# Nanobody contacts on a serine O-acetyltransferase

The target is serine O-acetyltransferase from Segatella copri: MYKNQFGPGLYIMHYGTIVVNPLCRIGINCNINADVNIGMGGSIIGNDCYISPGVKIVKPVHIGNHVVIGANAVVTKDIPDDCMVVGIPAKIIKRFDHNIQQWVKV

The starting nanobody, numbered sequentially rather than by an antibody scheme: QVQLQESGGGLVQAGGSLRLSCAVSGITISTYNMYWYRQAPGKQRELVAIILINGTLLYADSAKGRFTISRDNTKNTVYLQMDNLKPEDTAVYYCNAQNDDGDYWGQGTQVTVSS

All structures and binding changes here are computed predictions, not measurements.

## The CDR2 face

Trial 1 makes two changes to the starting binder, I to T at position 53 and Y to V at position 59, and the predicted outcome is an improvement. Both sit in CDR2. T53 rests against target M40 as the isoleucine does, and V59, like the tyrosine, only grazes target I88. These contacts explain little, and neither change can take sole credit. Both carry forward into the reference, the best design so far, on which each trial builds.

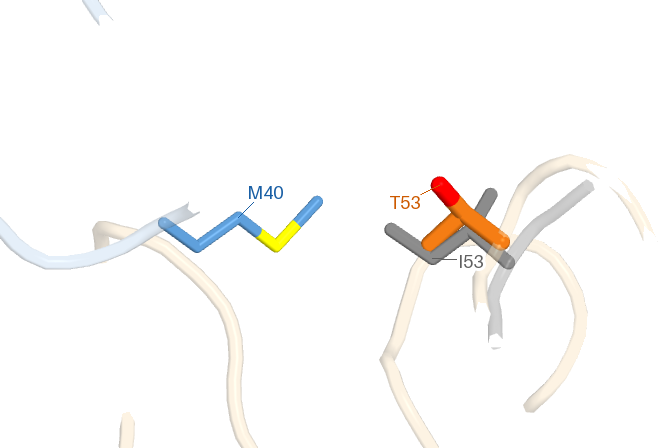
I to T at position 53 beside target M40, with the old side chain gray, the new one orange and target residues blue. Each close-up shows one of several predicted models, with close polar atoms joined by dashes; only those that persist from model to model count as bonds in the text.

In trial 2, I to L at position 50 sharply decreases predicted affinity. This CDR2 isoleucine lies against target V58, and with leucine the binder cannot be placed reliably. The two side chains are equally large and similarly hydrophobic, so I infer that shape matters here. We keep isoleucine.

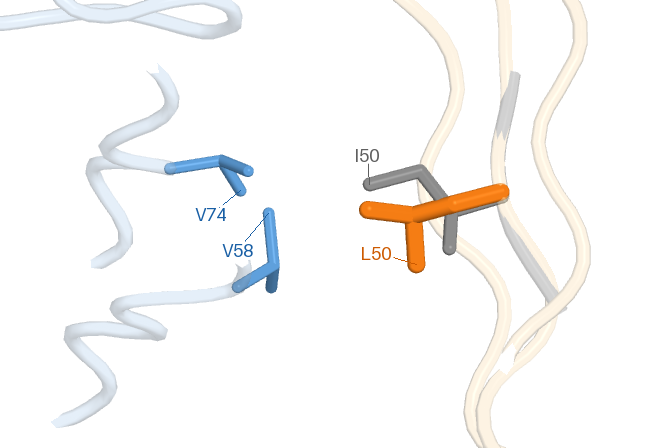
I to L at position 50, overlaid on the reference pose, near target V58 and V74.

For trial 3, L to N at position 58 with D to N at position 103 is predicted to hinder binding badly. In the reference, L58 in CDR2 leans on target K56 and V74, while D103 in CDR3 forms a salt bridge with target K59. The variant has no dependable pose and is dropped. It gives up both a nonpolar surface and a charge, and either could matter.

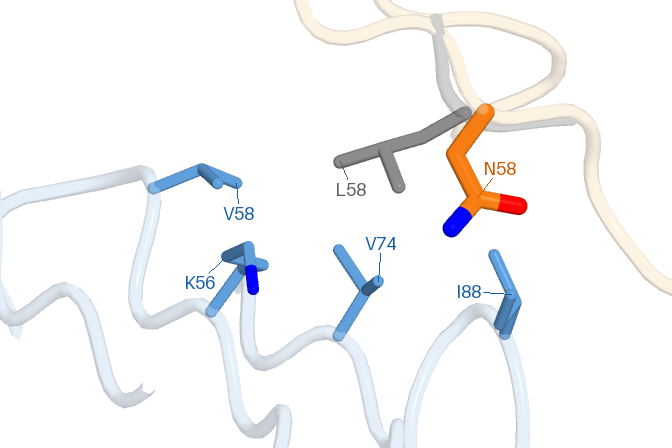
L to N at position 58, overlaid on the reference pose, near target K56, V58 and V74.

## CDR3 and the target's loops

Trial 4 pairs I to V at position 50 with D to G at position 100, and my read is probably a large loss in affinity. D100, in CDR3, hydrogen-bonds to target N21 and the backbone of G41, and touches target L23 and M40. Glycine has no side chain to offer them, and valine reaches less far toward target V58. No convincing complex emerges, so the reference stands.

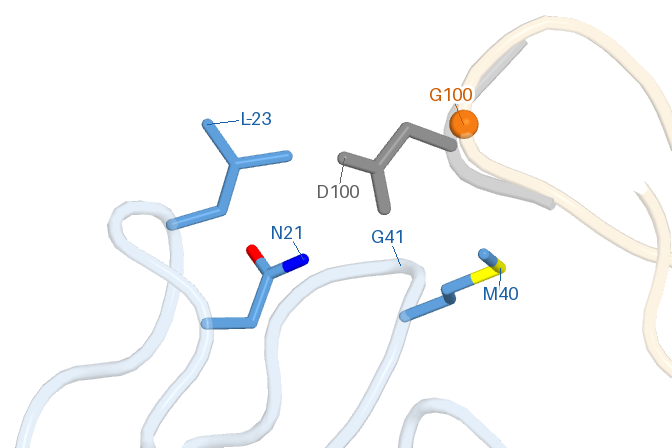
D to G at position 100, overlaid on the reference pose, near target N21, L23, M40 and G41.

After trial 5, I to V at position 50 with D to A at position 100, the binder likely binds far more loosely. Its placement is again uncertain, and we discard it. Alanine is less flexible than glycine but still has no polar group for target N21 or G41. Since this trial and the previous one share V50, neither isolates position 100.

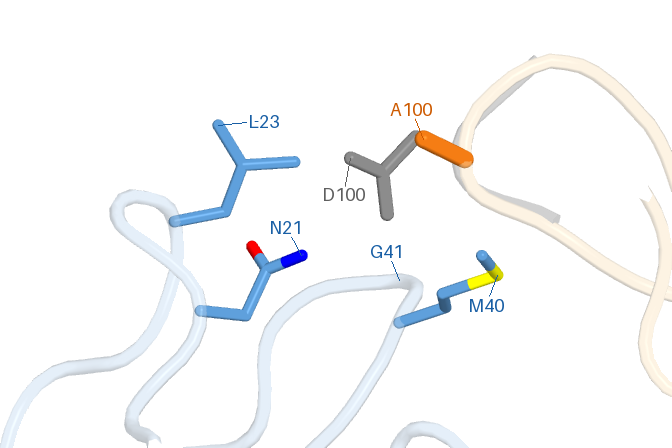
D to A at position 100, overlaid on the reference pose, near target N21, L23, M40 and G41.

Trial 6 changes Q to R at position 98 and N to R at position 99, and the predicted outcome is a steep decline. These CDR3 residues normally supply a hydrogen bond to target K59 and a contact with target M40, respectively. Two long, positive side chains near a lysine could bring repulsion or crowding, though the pose is too uncertain to tell. Neither stays.

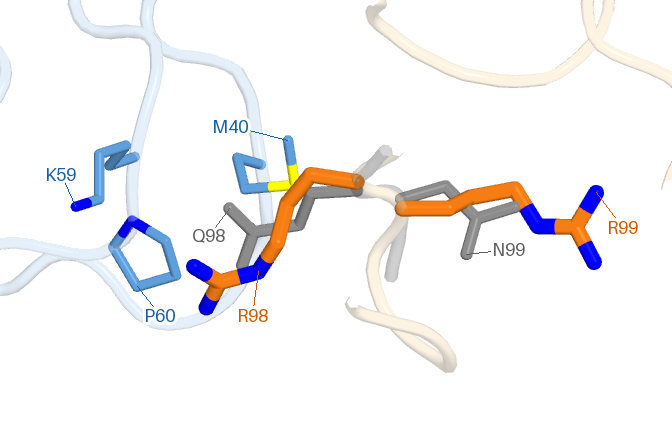
Q to R at position 98 and N to R at position 99, near target M40, K59 and P60.

## Where CDR2 and CDR3 meet the target

In trial 7, T to I at position 53 with L to Y at position 58 greatly decreases predicted affinity. The variant finds no reliable position and is set aside. Isoleucine already sits against target M40 in the starting design, so I suspect the tyrosine, whose rigid ring may not fit where leucine meets target K56 and V74.

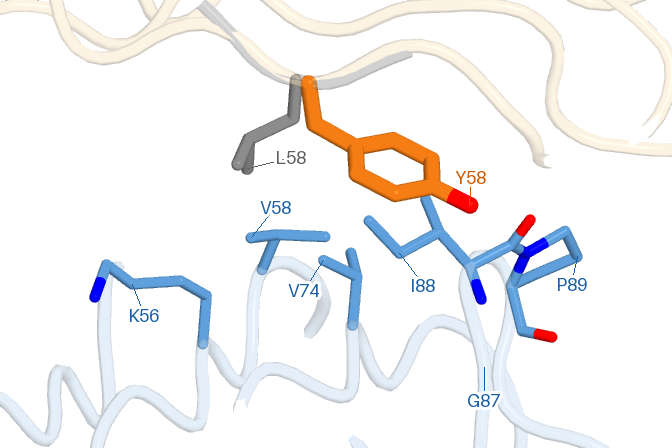
L to Y at position 58, overlaid on the reference pose, near target K56, V58, V74 and I88.

For trial 8, N to Y at position 99 is predicted to hinder binding severely. The tyrosine still touches target M40, as the asparagine does, but over in CDR2 the binder's L58 loses contact with target K56. An aromatic ring often suits methionine, yet here its bulk may shift the binder. We keep N99.

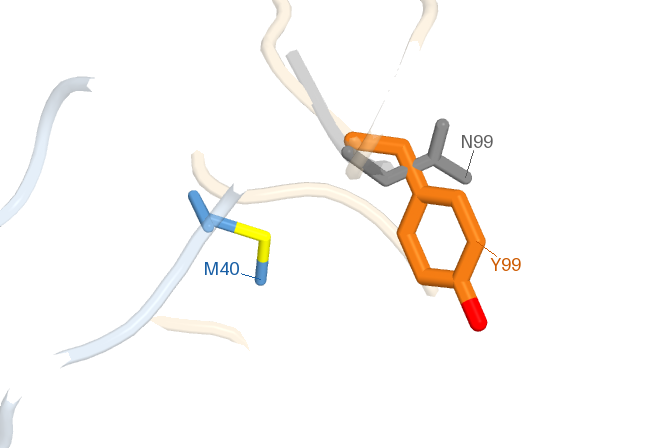
N to Y at position 99 beside target M40.

Trial 9 combines V to Y at position 59 with D to N at position 100, and I read it as a probable loss in affinity, plain but not drastic. Position 59 only brushes target I88 either way. N100 retains the hydrogen bonds to target N21 and G41 and the contact with target L23, but loses the one with target M40. That, the missing charge or the restored tyrosine could be responsible. The reference stays.

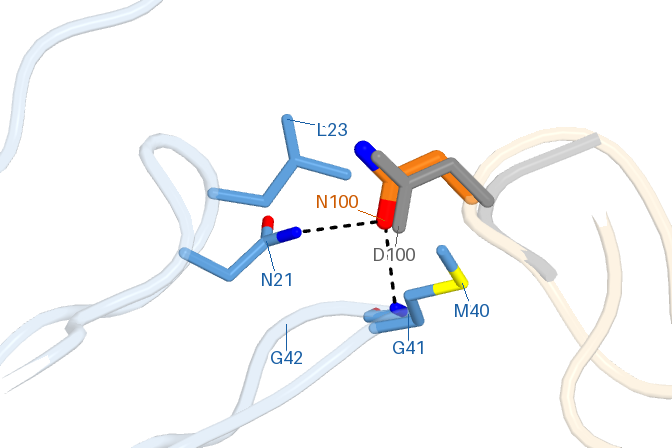
D to N at position 100 near target N21, L23, M40 and G41.

After trial 10, L to Y at position 58 with N to G at position 99, the binder likely binds much more loosely. No trustworthy pose remains, and we drop both. Tyrosine again replaces the leucine beside target K56 and V74, while glycine removes a side chain from target M40 and may loosen CDR3.

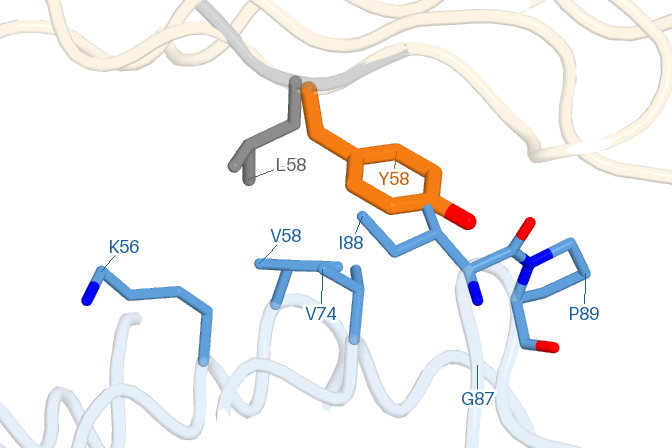
L to Y at position 58, overlaid on the reference pose, near target K56, V58, V74 and I88.

## Around target K59, M40 and V58

Trial 11 changes Q to T at position 98, and the predicted outcome is a decline. Threonine hydrogen-bonds to target K59 just as glutamine does, so the contacts do not explain the loss. Perhaps the shorter side chain covers the lysine less well. We leave it behind.

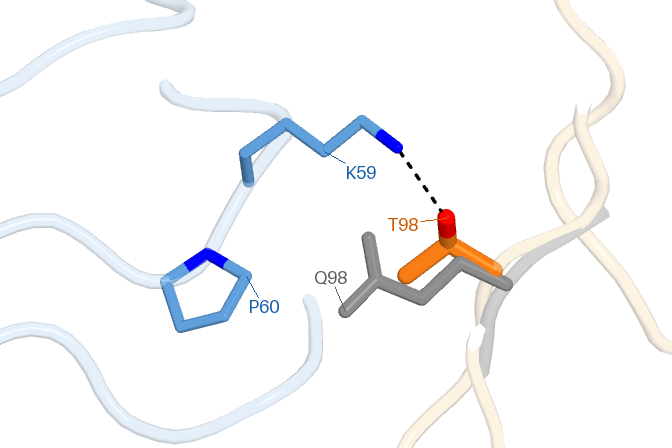
Q to T at position 98 near target K59 and P60.

In trial 12, N to R at position 33 with N to D at position 99 strongly decreases predicted affinity. N33, in CDR1, lies at the margin of target M40 and V58, and N99 touches M40 directly. Both changes bring charge toward nonpolar side chains, which may be why no clear binding mode appears. The asparagines stay.

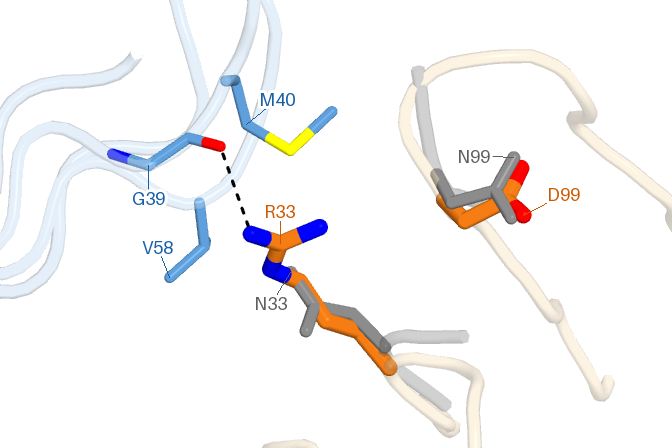
N to R at position 33 and N to D at position 99, near target G39, M40 and V58.

For trial 13, L to F at position 58 with V to W at position 59 is predicted to hinder binding greatly. The contacts with target K56 and V74 and the slight one with target I88 give way to an unreliable pose. Phenylalanine lacks tyrosine's hydroxyl, hinting that ring bulk is the trouble at 58, although the tryptophan clouds that inference. Neither is kept.

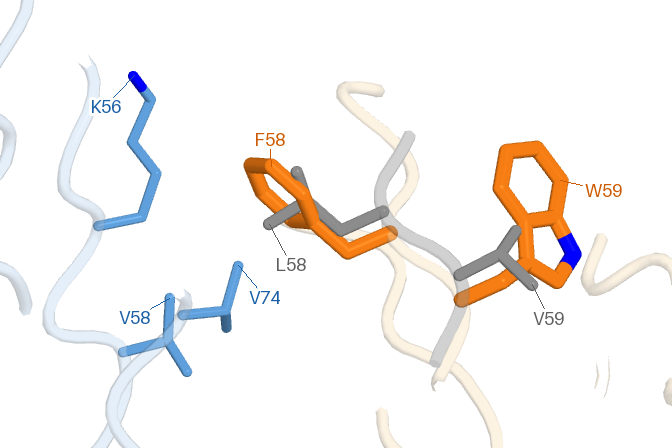
L to F at position 58 and V to W at position 59, near target K56, V58 and V74.

Trial 14 is Q to L at position 98, and my read is probably a gain in affinity. Leucine trades the hydrogen bond to target K59 for nonpolar contact with the same residue, and the binder's D103 loses its salt bridge to that lysine too. Lysine has a long hydrocarbon stem, and covering it may be worth more than those polar links. This variant becomes the reference.

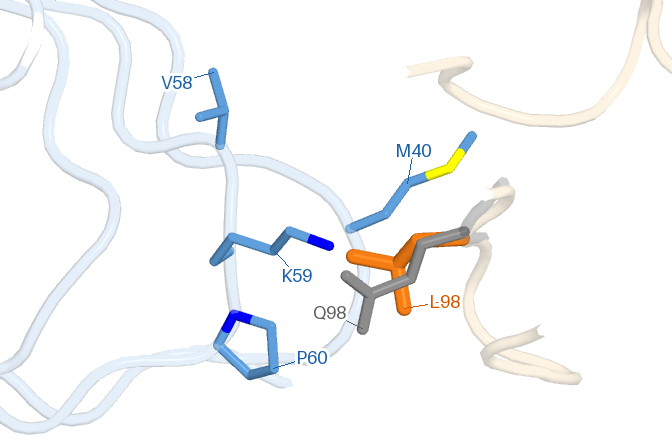
Q to L at position 98 near target M40, V58, K59 and P60.

## Polar positions in CDR3 and CDR1

After trial 15, N to Q at position 96 with D to V at position 100, the binder likely binds far more loosely. N96, in CDR3, hydrogen-bonds to target K59, and glutamine's extra length may misplace the amide. Valine cannot mimic aspartate's polar contacts around target N21 and G41. The pose is unresolved, and the reference holds.

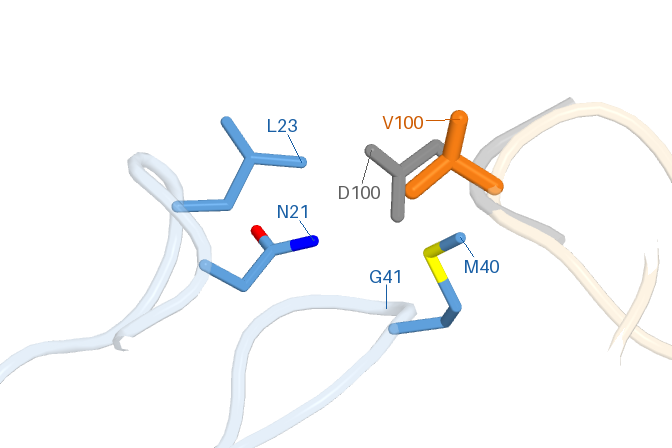
D to V at position 100, overlaid on the reference pose, near target N21, L23, M40 and G41.

Trial 16 changes T to E at position 31 and L to Y at position 58, and the predicted outcome is a large decline. T31, in CDR1, only skims target M40, whereas L58 sits against target K56 and V74. As with every ring tried at 58, the binder cannot be placed with confidence, though the glutamate may contribute. We discard both.

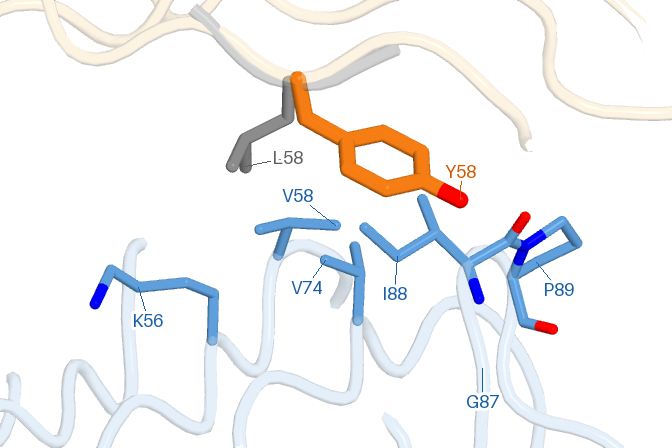
L to Y at position 58, overlaid on the reference pose, near target K56, V58, V74 and I88.

In trial 17, D to N at position 100 alone greatly decreases predicted affinity. Aspartate's contacts with target N21, L23 and G41 give way to no credible pose, and the change is not kept. Asparagine is nearly the same shape, so the carboxylate itself seems to matter. The milder loss in trial 9, with binder Q98 and Y59, suggests that the cost depends on context.

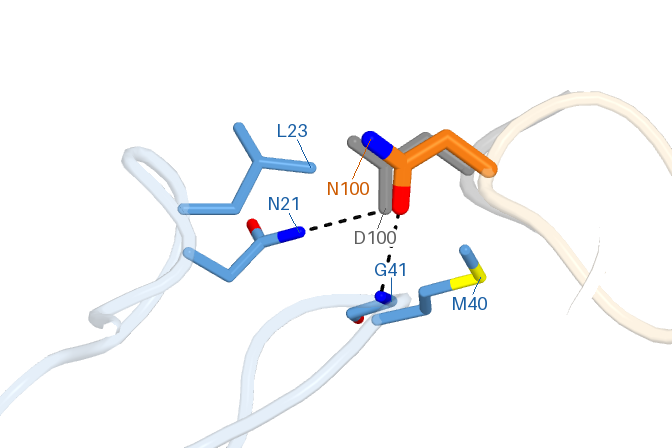
D to N at position 100, overlaid on the reference pose, near target N21, L23, M40 and G41.

## The whole interface

The best design comes from trial 14 and differs from the start by T53, V59 and L98. It is predicted to bind better than the start, with a moderately confident interface.

Its sequence: QVQLQESGGGLVQAGGSLRLSCAVSGITISTYNMYWYRQAPGKQRELVAIILTNGTLLVADSAKGRFTISRDNTKNTVYLQMDNLKPEDTAVYYCNALNDDGDYWGQGTQVTVSS

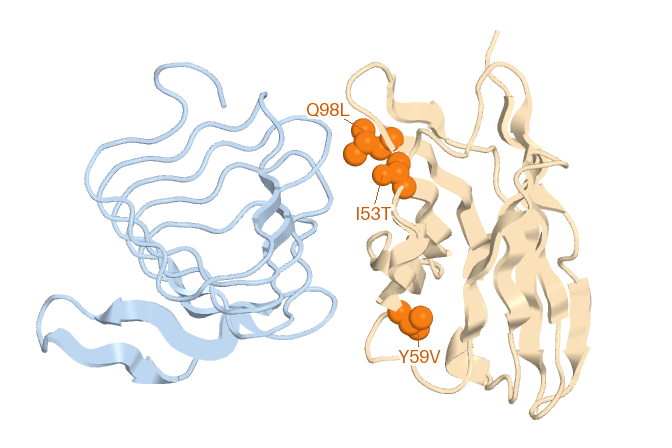
The final complex, with the target pale blue, the binder pale orange and side chains that differ from the start as orange spheres.

The predictions favor mid-sized aliphatic side chains on the target's nonpolar surfaces: binder I50 against target V58, L58 against K56 and V74, and L98 against K59. They favor aspartate at binder position 100, facing target N21, L23 and G41, and compact, neutral T53 and N99 beside target M40. Binder N96 hydrogen-bonds to target K59, though it is never varied alone.

Untested positions complete the modelled interface. Binder Y35 hydrogen-bonds to the backbone of target V58 and joins Y37 against target K59, while framework Q44, L47 and D61 meet target K77, P89 and I88, respectively.

The single changes argue against leucine at binder position 50, threonine at 98, tyrosine at 99 and asparagine at 100. With less certainty, since the evidence comes from paired changes, the predictions also favor keeping aromatic or polar side chains out of position 58 and new charges away from target M40.